Designing a minibinder for a cyanobacterial NUDIX domain-containing protein

This site posed a problem of mixed chemistry. Flexible, positively charged lysines and arginines surrounded a few leucines and tryptophans, so a binder had to accommodate both charge and exposed hydrophobic surface. The target was a NUDIX domain-containing protein from Cyanobacteriota, possibly a single domain of it. All structures and changes in binding described here were computed, and none was measured.

Target sequence: MQTTPSKLLKKAVRKRRRGTALVDTPQGVLLVAGKSGRFLLPGGAAEKGESRKAATIRELQEETTLKTISMQYLFSYTGHIRWRKSGWVRDEHKVFLVEAQGTPQPTHEIRELRFYQLGDQVRMSEATRAIIDRYLILKQLKEKSPDS

Starting binder, 94 residues: DEEDEDEEEVEKFYRSLSPEDARLLRKLIARLIKRFREENGTVEPDDDDEVEYVLSPENERLLERKLDRFARRFQRAAESGDPEAIAELEREFQ

Modelled complex:
């Protein structure tokens, strides 16, 4: 009788399941930008019945023409609640380290590609910045531990 | 993702109310969230061209507290059996 859920906001906010590709090359981490000029990691929303792994492969190909060779799940990232298309939405990313083949080319809605190196001055979405920062920390920790 | 325990808990709560009360609560929750956005939301450019607002982490926590408090008030009003108690909650949005 006295139980009230503490998570009514979650029910009122639509989850958008996103697959997000981290393509780390010797030139840097691959980013894409559309008309806004704000850079993002490649990826996008999974469709109904589609895993976020499958969505990542599909979106990377669509956005950059890159072919996925292998993938490793890194971590999940939950974005901020946003008002989009007259509704509240929250992005829930699965982030994959992707080994890819080919030369990336901007396609479809993508106007620009960039390889991000630490210290570059790049306009990125808040989610992209947070994901890259977390990845770089993980990468640094692995490099410091290879002796073990 | 399989975060079904939270969704099941919320659905169980709505099922504990009459169908009319559950429908009304969903509408009032939606109105409360909209009002909160109008008063507290931030507007920033985002990675998605169709995003109009981004809610800060601080405002997310505040909104969750307001929703929880409102839901408790609604539940008590519904359990009281007094239709004026529900009507009073509705008037908060006029």
């Amino acid at each position: 009788m006295q139980t009230t859920p503490s998570k009514l906001l979650k029910k009122a906010v639509r989850k958008r399941r996103r697959g997000t590709a981290l393509v780390d090359t010797p030139q840097g981490v691959l980013l894409v930008a559309g008309k806004s000029g704000r850079f993002l990691l490649p990826g996008g929303a999974a469709e109904k019945g589609e895993s976020r792994k499958a969505a990542t492969i599909r979106e990377l190909q669509e956005e950059t023409t890159l072919k996925t060779i292998s993938m490793q799940y890194l971590f999940s990232y939950t974005g901020h609640i946003r008002w989009r298309k007259s509704g509240w939405v929250r992005d829930e990313h699965k982030v994959f380290l992707v080994e890819a083949q080919g030369t990336p080319q901007p396609t479809h809605e993508i106007r620009e590609l960039r390889f991000y190196q630490l210290g570059d001055q790049v306009r990125m979405s808040e989610a992209t910045r947070a994901i890259i920062d977390r990845y770089l920390i993980l990468k640094q920790l692995k490099e410091k531990s290879p002796d073990s | 993702d399989e975060e079904d325990e939270d969704e099941e808990e919320v659905e169980k709560f709505y099922r504990s109310l009459s169908p009319e009360d559950a429908r009304l609560l969903r509408k009032l929750i939606a109105r409360l969230i909209k009002r909160f956005r109008e008063e507290n939301g931030t507007v920033e450019p985002d990675d998605d061209d169709e995003v109009e607002y981004v809610l800060s982490p601080e405002n997310e926590r505040l909104l969750e507290r307001k929703l929880d408090r409102f839901a408790r008030r609604f539940q008590r009003a519904a359990e009281s059996g007094d239709p004026e108690a529900i009507a009073e909650l509705e008037r908060e949005f006029q």

The binder met the target with three helices, two strands and an acidic loop between the strands. Each trial applied mutations to the best binder so far, called the parent sequence, and was compared with it.

With p.Lys12Arg and p.Ile33Met in place, the binder was predicted to outbind the parent sequence by a wide margin in trial 1. Position 12, in the first helix, made no stable contact as either residue. In the second helix, Ile33 had rested on target Trp88, and Met33 reached target Ala12 as well. The longer, flexible side chain may have filled this hydrophobic space better, although the mutations were not separated and the acidic loop also rearranged. Both were carried forward.

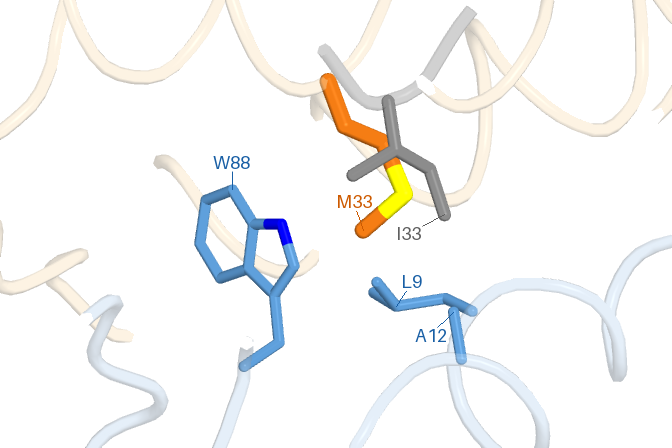
The p.Ile33Met mutation near target Leu9, Ala12 and Trp88, with the old side chain gray, the new one orange and target residues blue. Throughout, dashed lines are the polar contacts of just the one model drawn; only those that persist from model to model count as bonds in the text.

For trial 2, p.Glu9Ser, p.Glu52Arg and p.Gln75His, the predicted outcome was a loss of affinity. Glu52, on the second strand, had formed salt bridges with target Arg38, Arg82 and Arg84, whereas Arg52 only grazed target Trp83. Placing a positive charge among those arginines was a plausible cause. Ser9 also gave up a salt bridge to target Lys7, while position 75 in the third helix stayed out of steady contact. The parent sequence was retained.

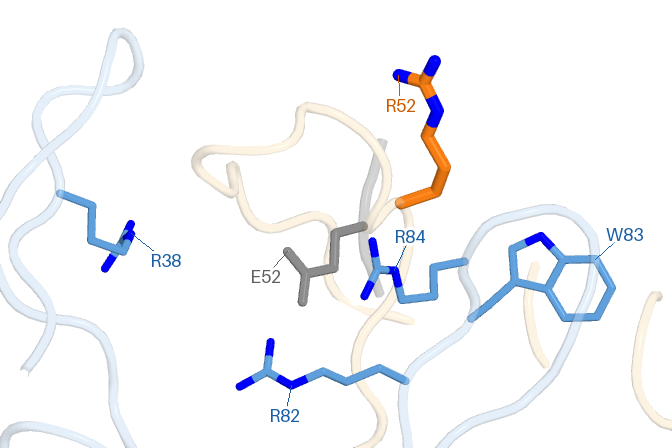
The p.Glu52Arg mutation with target Arg38, Arg82, Trp83 and Arg84.

The p.Ser16Leu, p.Glu60Asp and p.Arg72His variant of trial 3 was modelled to bind far worse. Glu60, in the third helix, had lain against target Ile81 and paired with target Arg90, which a shorter aspartate might struggle to reach. Ser16 had made no stable contact, and Arg72 only brushed target Thr4 and Pro5. The variant could not be placed reliably on the target, so this explanation remained conjecture. It was discarded.

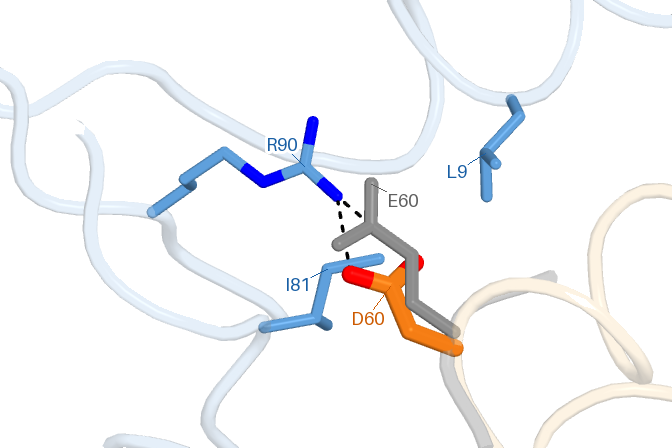
The p.Glu60Asp mutation with target Leu9, Ile81 and Arg90.

Trial 4, p.Val10Ile with p.Glu50Asp, was expected to come out behind the parent sequence. In the first helix, Ile10 lay against target Lys7 and Lys11 just as valine had. In the loop, Asp50 gained a salt bridge to target Lys85, which glutamate had hardly reached. These contacts did not explain the decline, and neither mutation was kept.

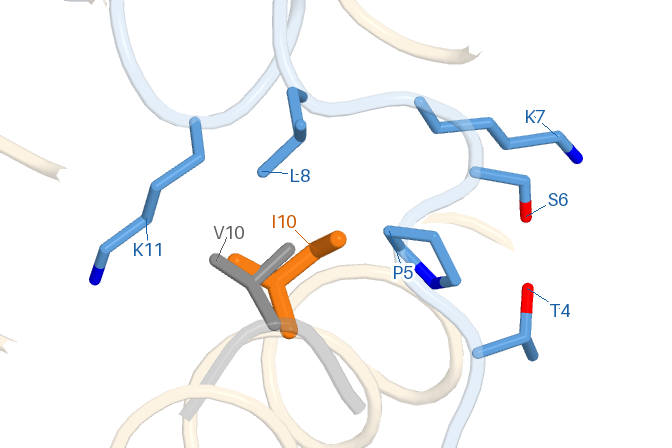
The p.Val10Ile mutation with target residues Thr4 through Leu8 and Lys11.

With p.Arg37Ala and p.Glu50Gly in trial 5, predicted engagement with the target strengthened. Ala37, in the second helix, still touched target Trp83 and Trp88, suggesting that a methyl group sufficed there without adding positive charge near a basic surface. Gly50 surrendered only a marginal contact with target Lys85 and may have let the loop turn more freely. Elsewhere, binder Lys34 met target Trp83, and binder Glu44 gained contact with target Ser125 and a hydrogen bond to the backbone of target Glu126. The pair entered the parent sequence together.

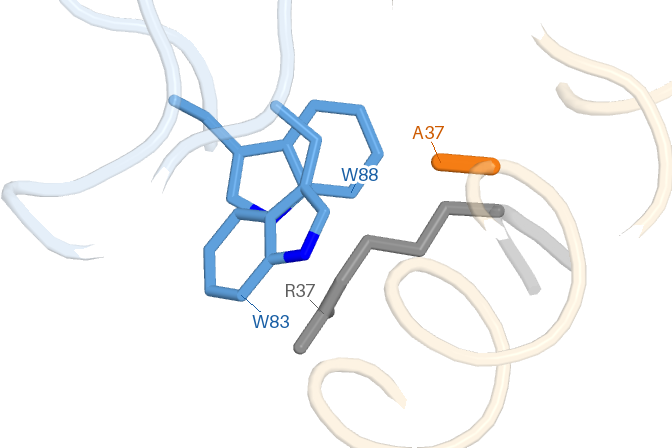
The p.Arg37Ala mutation with target Trp83 and Trp88.

With p.Asp47Gln, p.Ser56Tyr and p.Glu64Lys in trial 6, the binder was predicted to fall far short of the parent sequence. Asp47 had sat against target Gly34 and Lys35, hydrogen bonding to the backbone of Lys35 and Ser36 and to the Ser36 side chain. The longer, neutral glutamine lost these bonds, suggesting that this loop suited a compact carboxylate. Tyr56 gained packing on target His80 and Glu126, and Lys64 on target Leu9, but binder Glu44 lost its hold on target Ser125 and Glu126. The set was rejected.

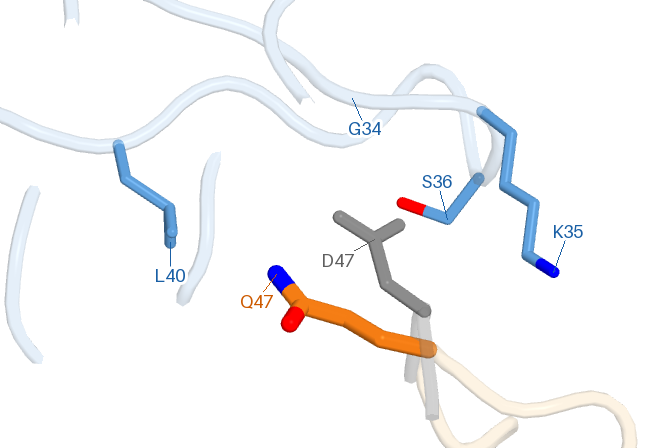
The p.Asp47Gln mutation with target Gly34, Lys35, Ser36 and Leu40.

For trial 7, p.Glu3Ser, p.Asp49Pro and p.Gln75Met, the prediction was a large loss of affinity. Each mutation removed a polar interaction. Glu3 had paired with target Lys15, and Gln75 had hydrogen bonded to target Gln2. In the loop, Asp49 had paired with target Arg84 and hydrogen bonded to target Ser86, which the proline side chain could not do. New salt bridges from binder Asp47 and Asp48 apparently did not compensate, and the parent sequence stood.

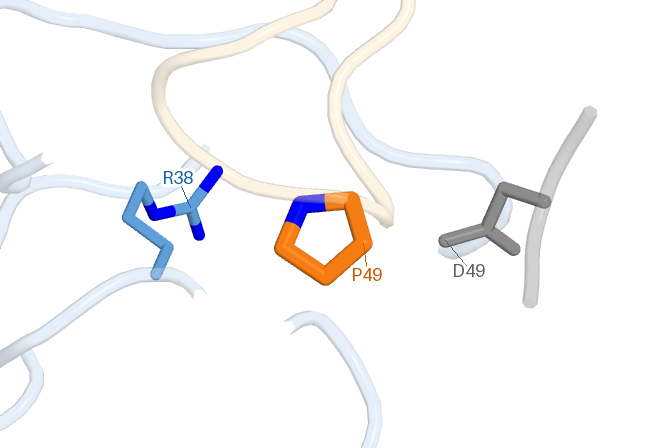
The p.Asp49Pro mutation with target Arg38, the old binder laid onto the new pose.

The p.Glu2Asp, p.Lys34Arg and p.Asp68Glu variant of trial 8 was computed to bind better. Position 2 stayed out of steady contact, and Arg34 rested on target Trp83 as lysine had, its flat guanidinium group being chemically suited to an aromatic ring. In the third helix, Asp68 had only skimmed target Thr4, Pro5 and Ser6, whereas the longer Glu68 settled against Ser6. Nearby, binder Glu64 gained hydrogen bonds to the backbone of target Leu8 and Leu9. Better seating at the start of that target helix may have explained the gain, though no mutation could be credited alone. All three were carried forward.

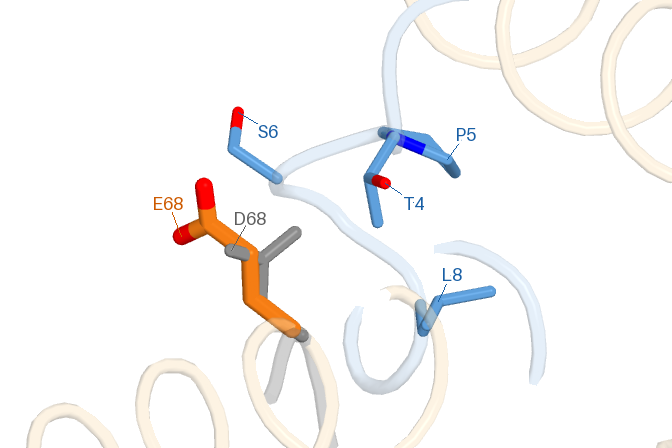
The p.Asp68Glu mutation with target Thr4, Pro5, Ser6 and Leu8.

Trial 9, combining p.Glu9Tyr, p.Arg12Leu and p.Leu55Tyr, was expected to finish far behind the parent sequence. Tyr9 lost the contact glutamate had made with target Pro5, and Leu12 lost a faint one with target Gln2. Just after the second strand, Tyr55 preserved the backbone hydrogen bond to target Ile81 and added packing on target Trp88. Binder Glu44 and Pro45, however, lost contacts with target Arg123, Ser125 and Glu126, perhaps because the binder had shifted. None of the mutations was adopted.

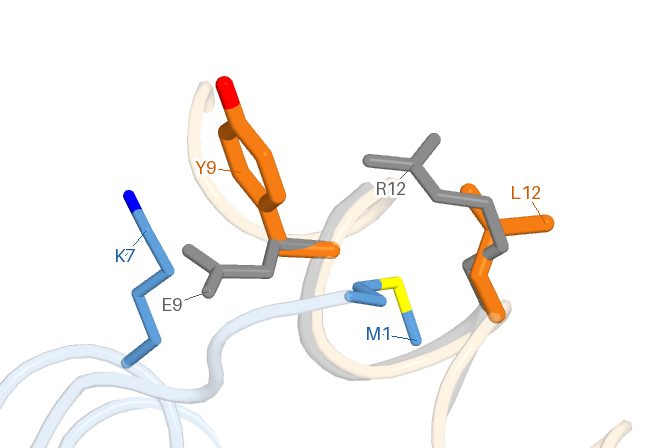
The p.Glu9Tyr and p.Arg12Leu mutations with target Met1 and Lys7, the old binder laid onto the new pose.

With p.Glu44Ser and p.Leu55Ile in trial 10, modelled engagement fell sharply. From the first strand, Glu44 had linked target Arg38, Ser125 and the Glu126 backbone. Serine, short and uncharged, offered only a hydrogen bond to target Arg82. Ile55 kept the backbone bond and added packing on target Ile81 and Trp88, so loss of the glutamate seemed the likelier cause, though it was not isolated. The parent sequence remained.

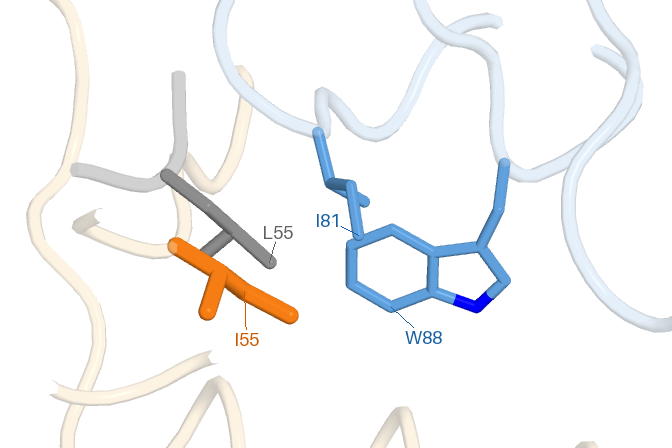
The p.Leu55Ile mutation with target Ile81 and Trp88.

With p.Glu38Asp and p.Glu68Phe in trial 11, the binder was predicted to underperform the parent sequence. Asp38, in the second helix, lost a slight contact with target Trp83. Phe68 covered target Thr4 and Pro5 in addition to Ser6, but a hydrophobic ring may have suited this largely polar stretch less well than glutamate. Binder Glu44 again left target Ser125 and Glu126. Both mutations were dropped.

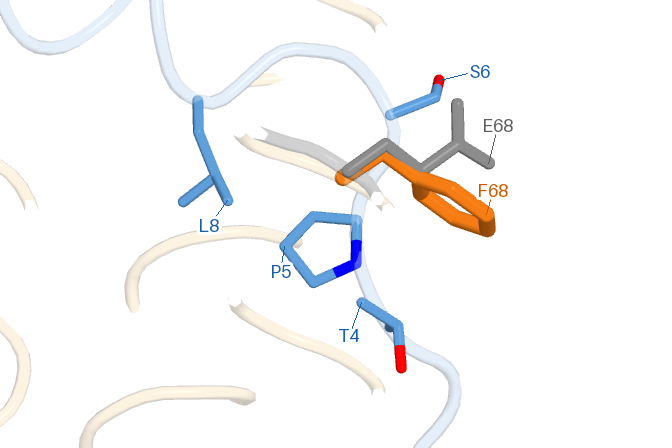
The p.Glu68Phe mutation with target Thr4, Pro5, Ser6 and Leu8.

For trial 12, p.Phe13Val, p.Glu38Thr and p.Tyr53Trp, the computed result was lower affinity. Phe13, in the first helix, had spanned target Gln2, Thr4 and Pro5, and the smaller valine held none of them, the most evident explanation. Thr38 remained at the fringe of target Trp83. On the second strand, Trp53 preserved both the packing and the backbone hydrogen bond that tyrosine had made with that residue. The variant was set aside.

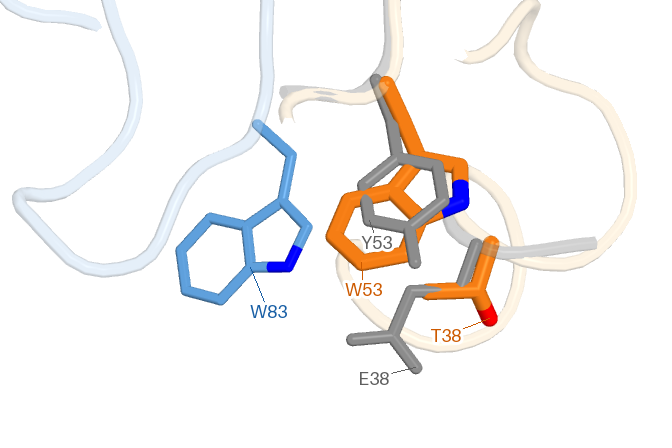
The p.Tyr53Trp and p.Glu38Thr mutations with target Trp83.

The p.Tyr53Ile and p.Leu55Arg variant of trial 13 was predicted to bind much worse. In the parent sequence these positions paired their backbones with target Trp83 and Ile81, respectively. Isoleucine removed the ring that had lain on Trp83, and arginine introduced positive charge near a basic region. Either could have disturbed the pairing, but no dependable bound structure emerged to show it. The variant was not kept.

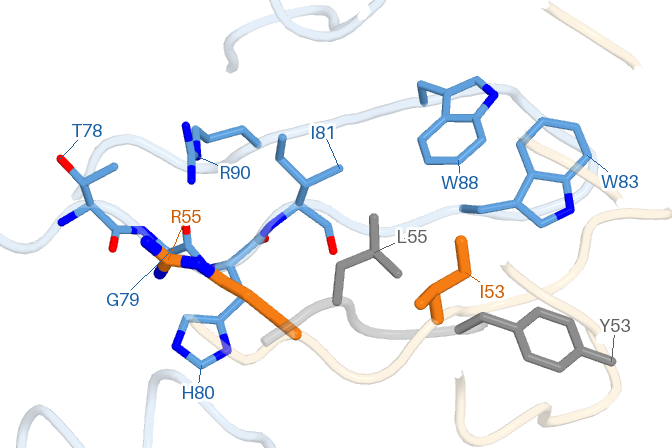
The p.Leu55Arg and p.Tyr53Ile mutations with target Thr78 through Ile81, Trp83, Trp88 and Arg90, the variant laid onto the earlier design's pose.

Trial 14, p.Asp46Arg with p.Leu63Ile, was expected to come out about level with the parent sequence. In the loop, Arg46 gave up the salt bridge aspartate had made to target Arg38 and lay against target Arg84 despite their like charges. In the third helix, Ile63 loosened the contact with target Leu9. A new salt bridge from binder Asp49 to target Lys35 may have offset these losses. The parent sequence was unchanged.

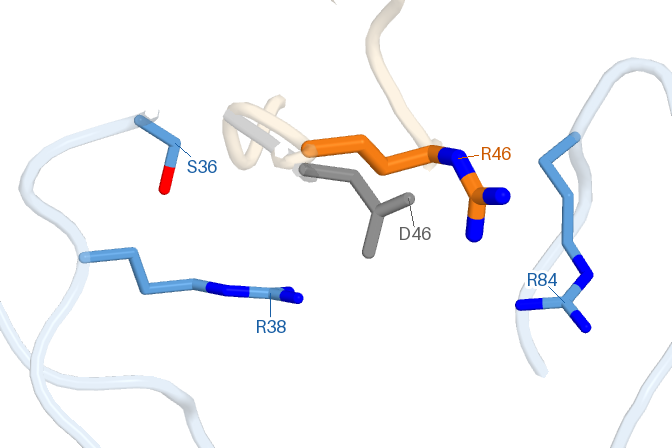
The p.Asp46Arg mutation with target Ser36, Arg38 and Arg84.

With p.Glu7Tyr and p.Ala37Arg in trial 15, predicted engagement weakened greatly. Tyr7 still lay on target Lys11, but without a complementary charge. Arg37 touched target Trp83 and Trp88 as alanine had, while binder Arg34 lost target Trp83 and binder Met33 lost target Leu9. Crowding by the restored arginine would agree with trial 5, although neither trial changed position 37 alone. Both mutations were rejected.

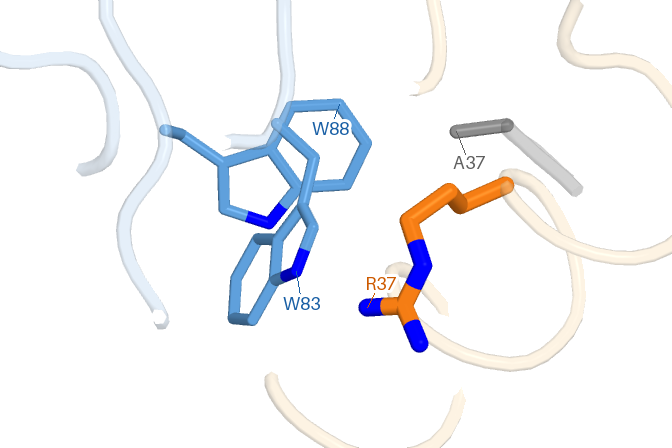
The p.Ala37Arg mutation with target Trp83 and Trp88.

With p.Glu7Lys, p.Glu52Lys and p.Ala71Phe in trial 16, the binder was modelled to trail the parent sequence badly. Binder Lys7 lost contact with target Lys11. Lys52 packed and paired its backbone with target Trp83 but forfeited the salt bridges to target Arg38, Arg82 and Arg84, echoing trial 2 and again implicating charge reversal. Phe71, in the third helix, pressed on target Thr4, Pro5 and Leu8, where alanine had made little contact, while binder Phe13 lost target Pro5. The set was discarded.

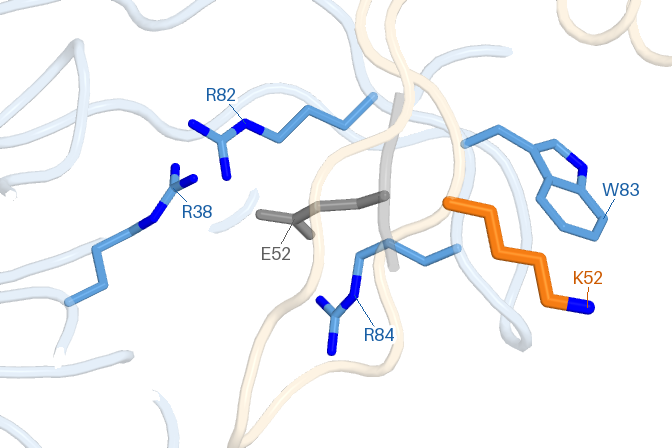
The p.Glu52Lys mutation with target Arg38, Arg82, Trp83 and Arg84.

The best design overall came from trial 8 and carried p.Glu2Asp, p.Lys12Arg, p.Ile33Met, p.Lys34Arg, p.Arg37Ala, p.Glu50Gly and p.Asp68Glu. It was predicted to bind far better than the starting binder, with a confidently modelled interface.

Final binder: DDEDEDEEEVERFYRSLSPEDARLLRKLIARLMRRFAEENGTVEPDDDDGVEYVLSPENERLLERKLERFARRFQRAAESGDPEAIAELEREFQ

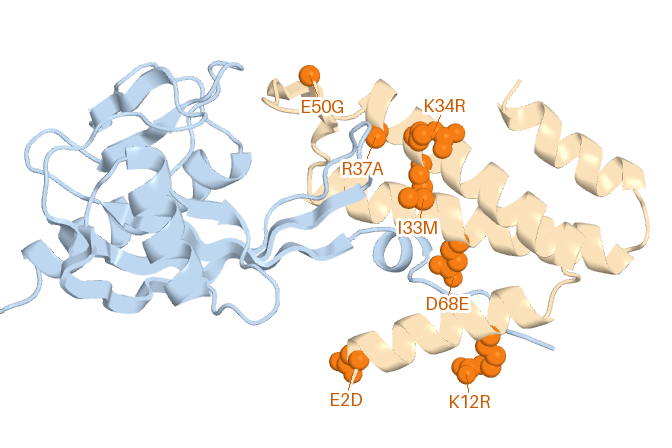
The final complex, with the target pale blue, the binder pale orange and side chains that differ from the start as orange spheres.

With the caveat that every trial changed several residues, the predictions favored carboxylates at specific binder positions: Glu52 among target Arg38, Arg82 and Arg84, Glu44 by Arg38 and the Glu126 backbone, Asp47 at Lys35 and Ser36, Asp49 at Arg84 and Ser86, and Glu60 at Arg90. They favored backbone pairing of binder positions 53 and 55 with target Trp83 and Ile81, with an aromatic ring at 53. Around the target's tryptophans, they favored a flexible hydrophobe at binder position 33, arginine at 34 and a small residue at 37. Along the target's N-terminal segment, they favored binder Phe13 over Pro5, Glu64 at the start of the helix and Glu68 against Ser6.

The predictions disfavored positive charge at binder position 52 and removal of the acids at 44, 47 and 49, although the reversal at 46 was tolerated in its one pairing. Added aromatic bulk at 55, 56, 68 or 71 made new contacts, but appeared only in variants predicted to bind worse, each of which also lost contacts made by binder Glu44.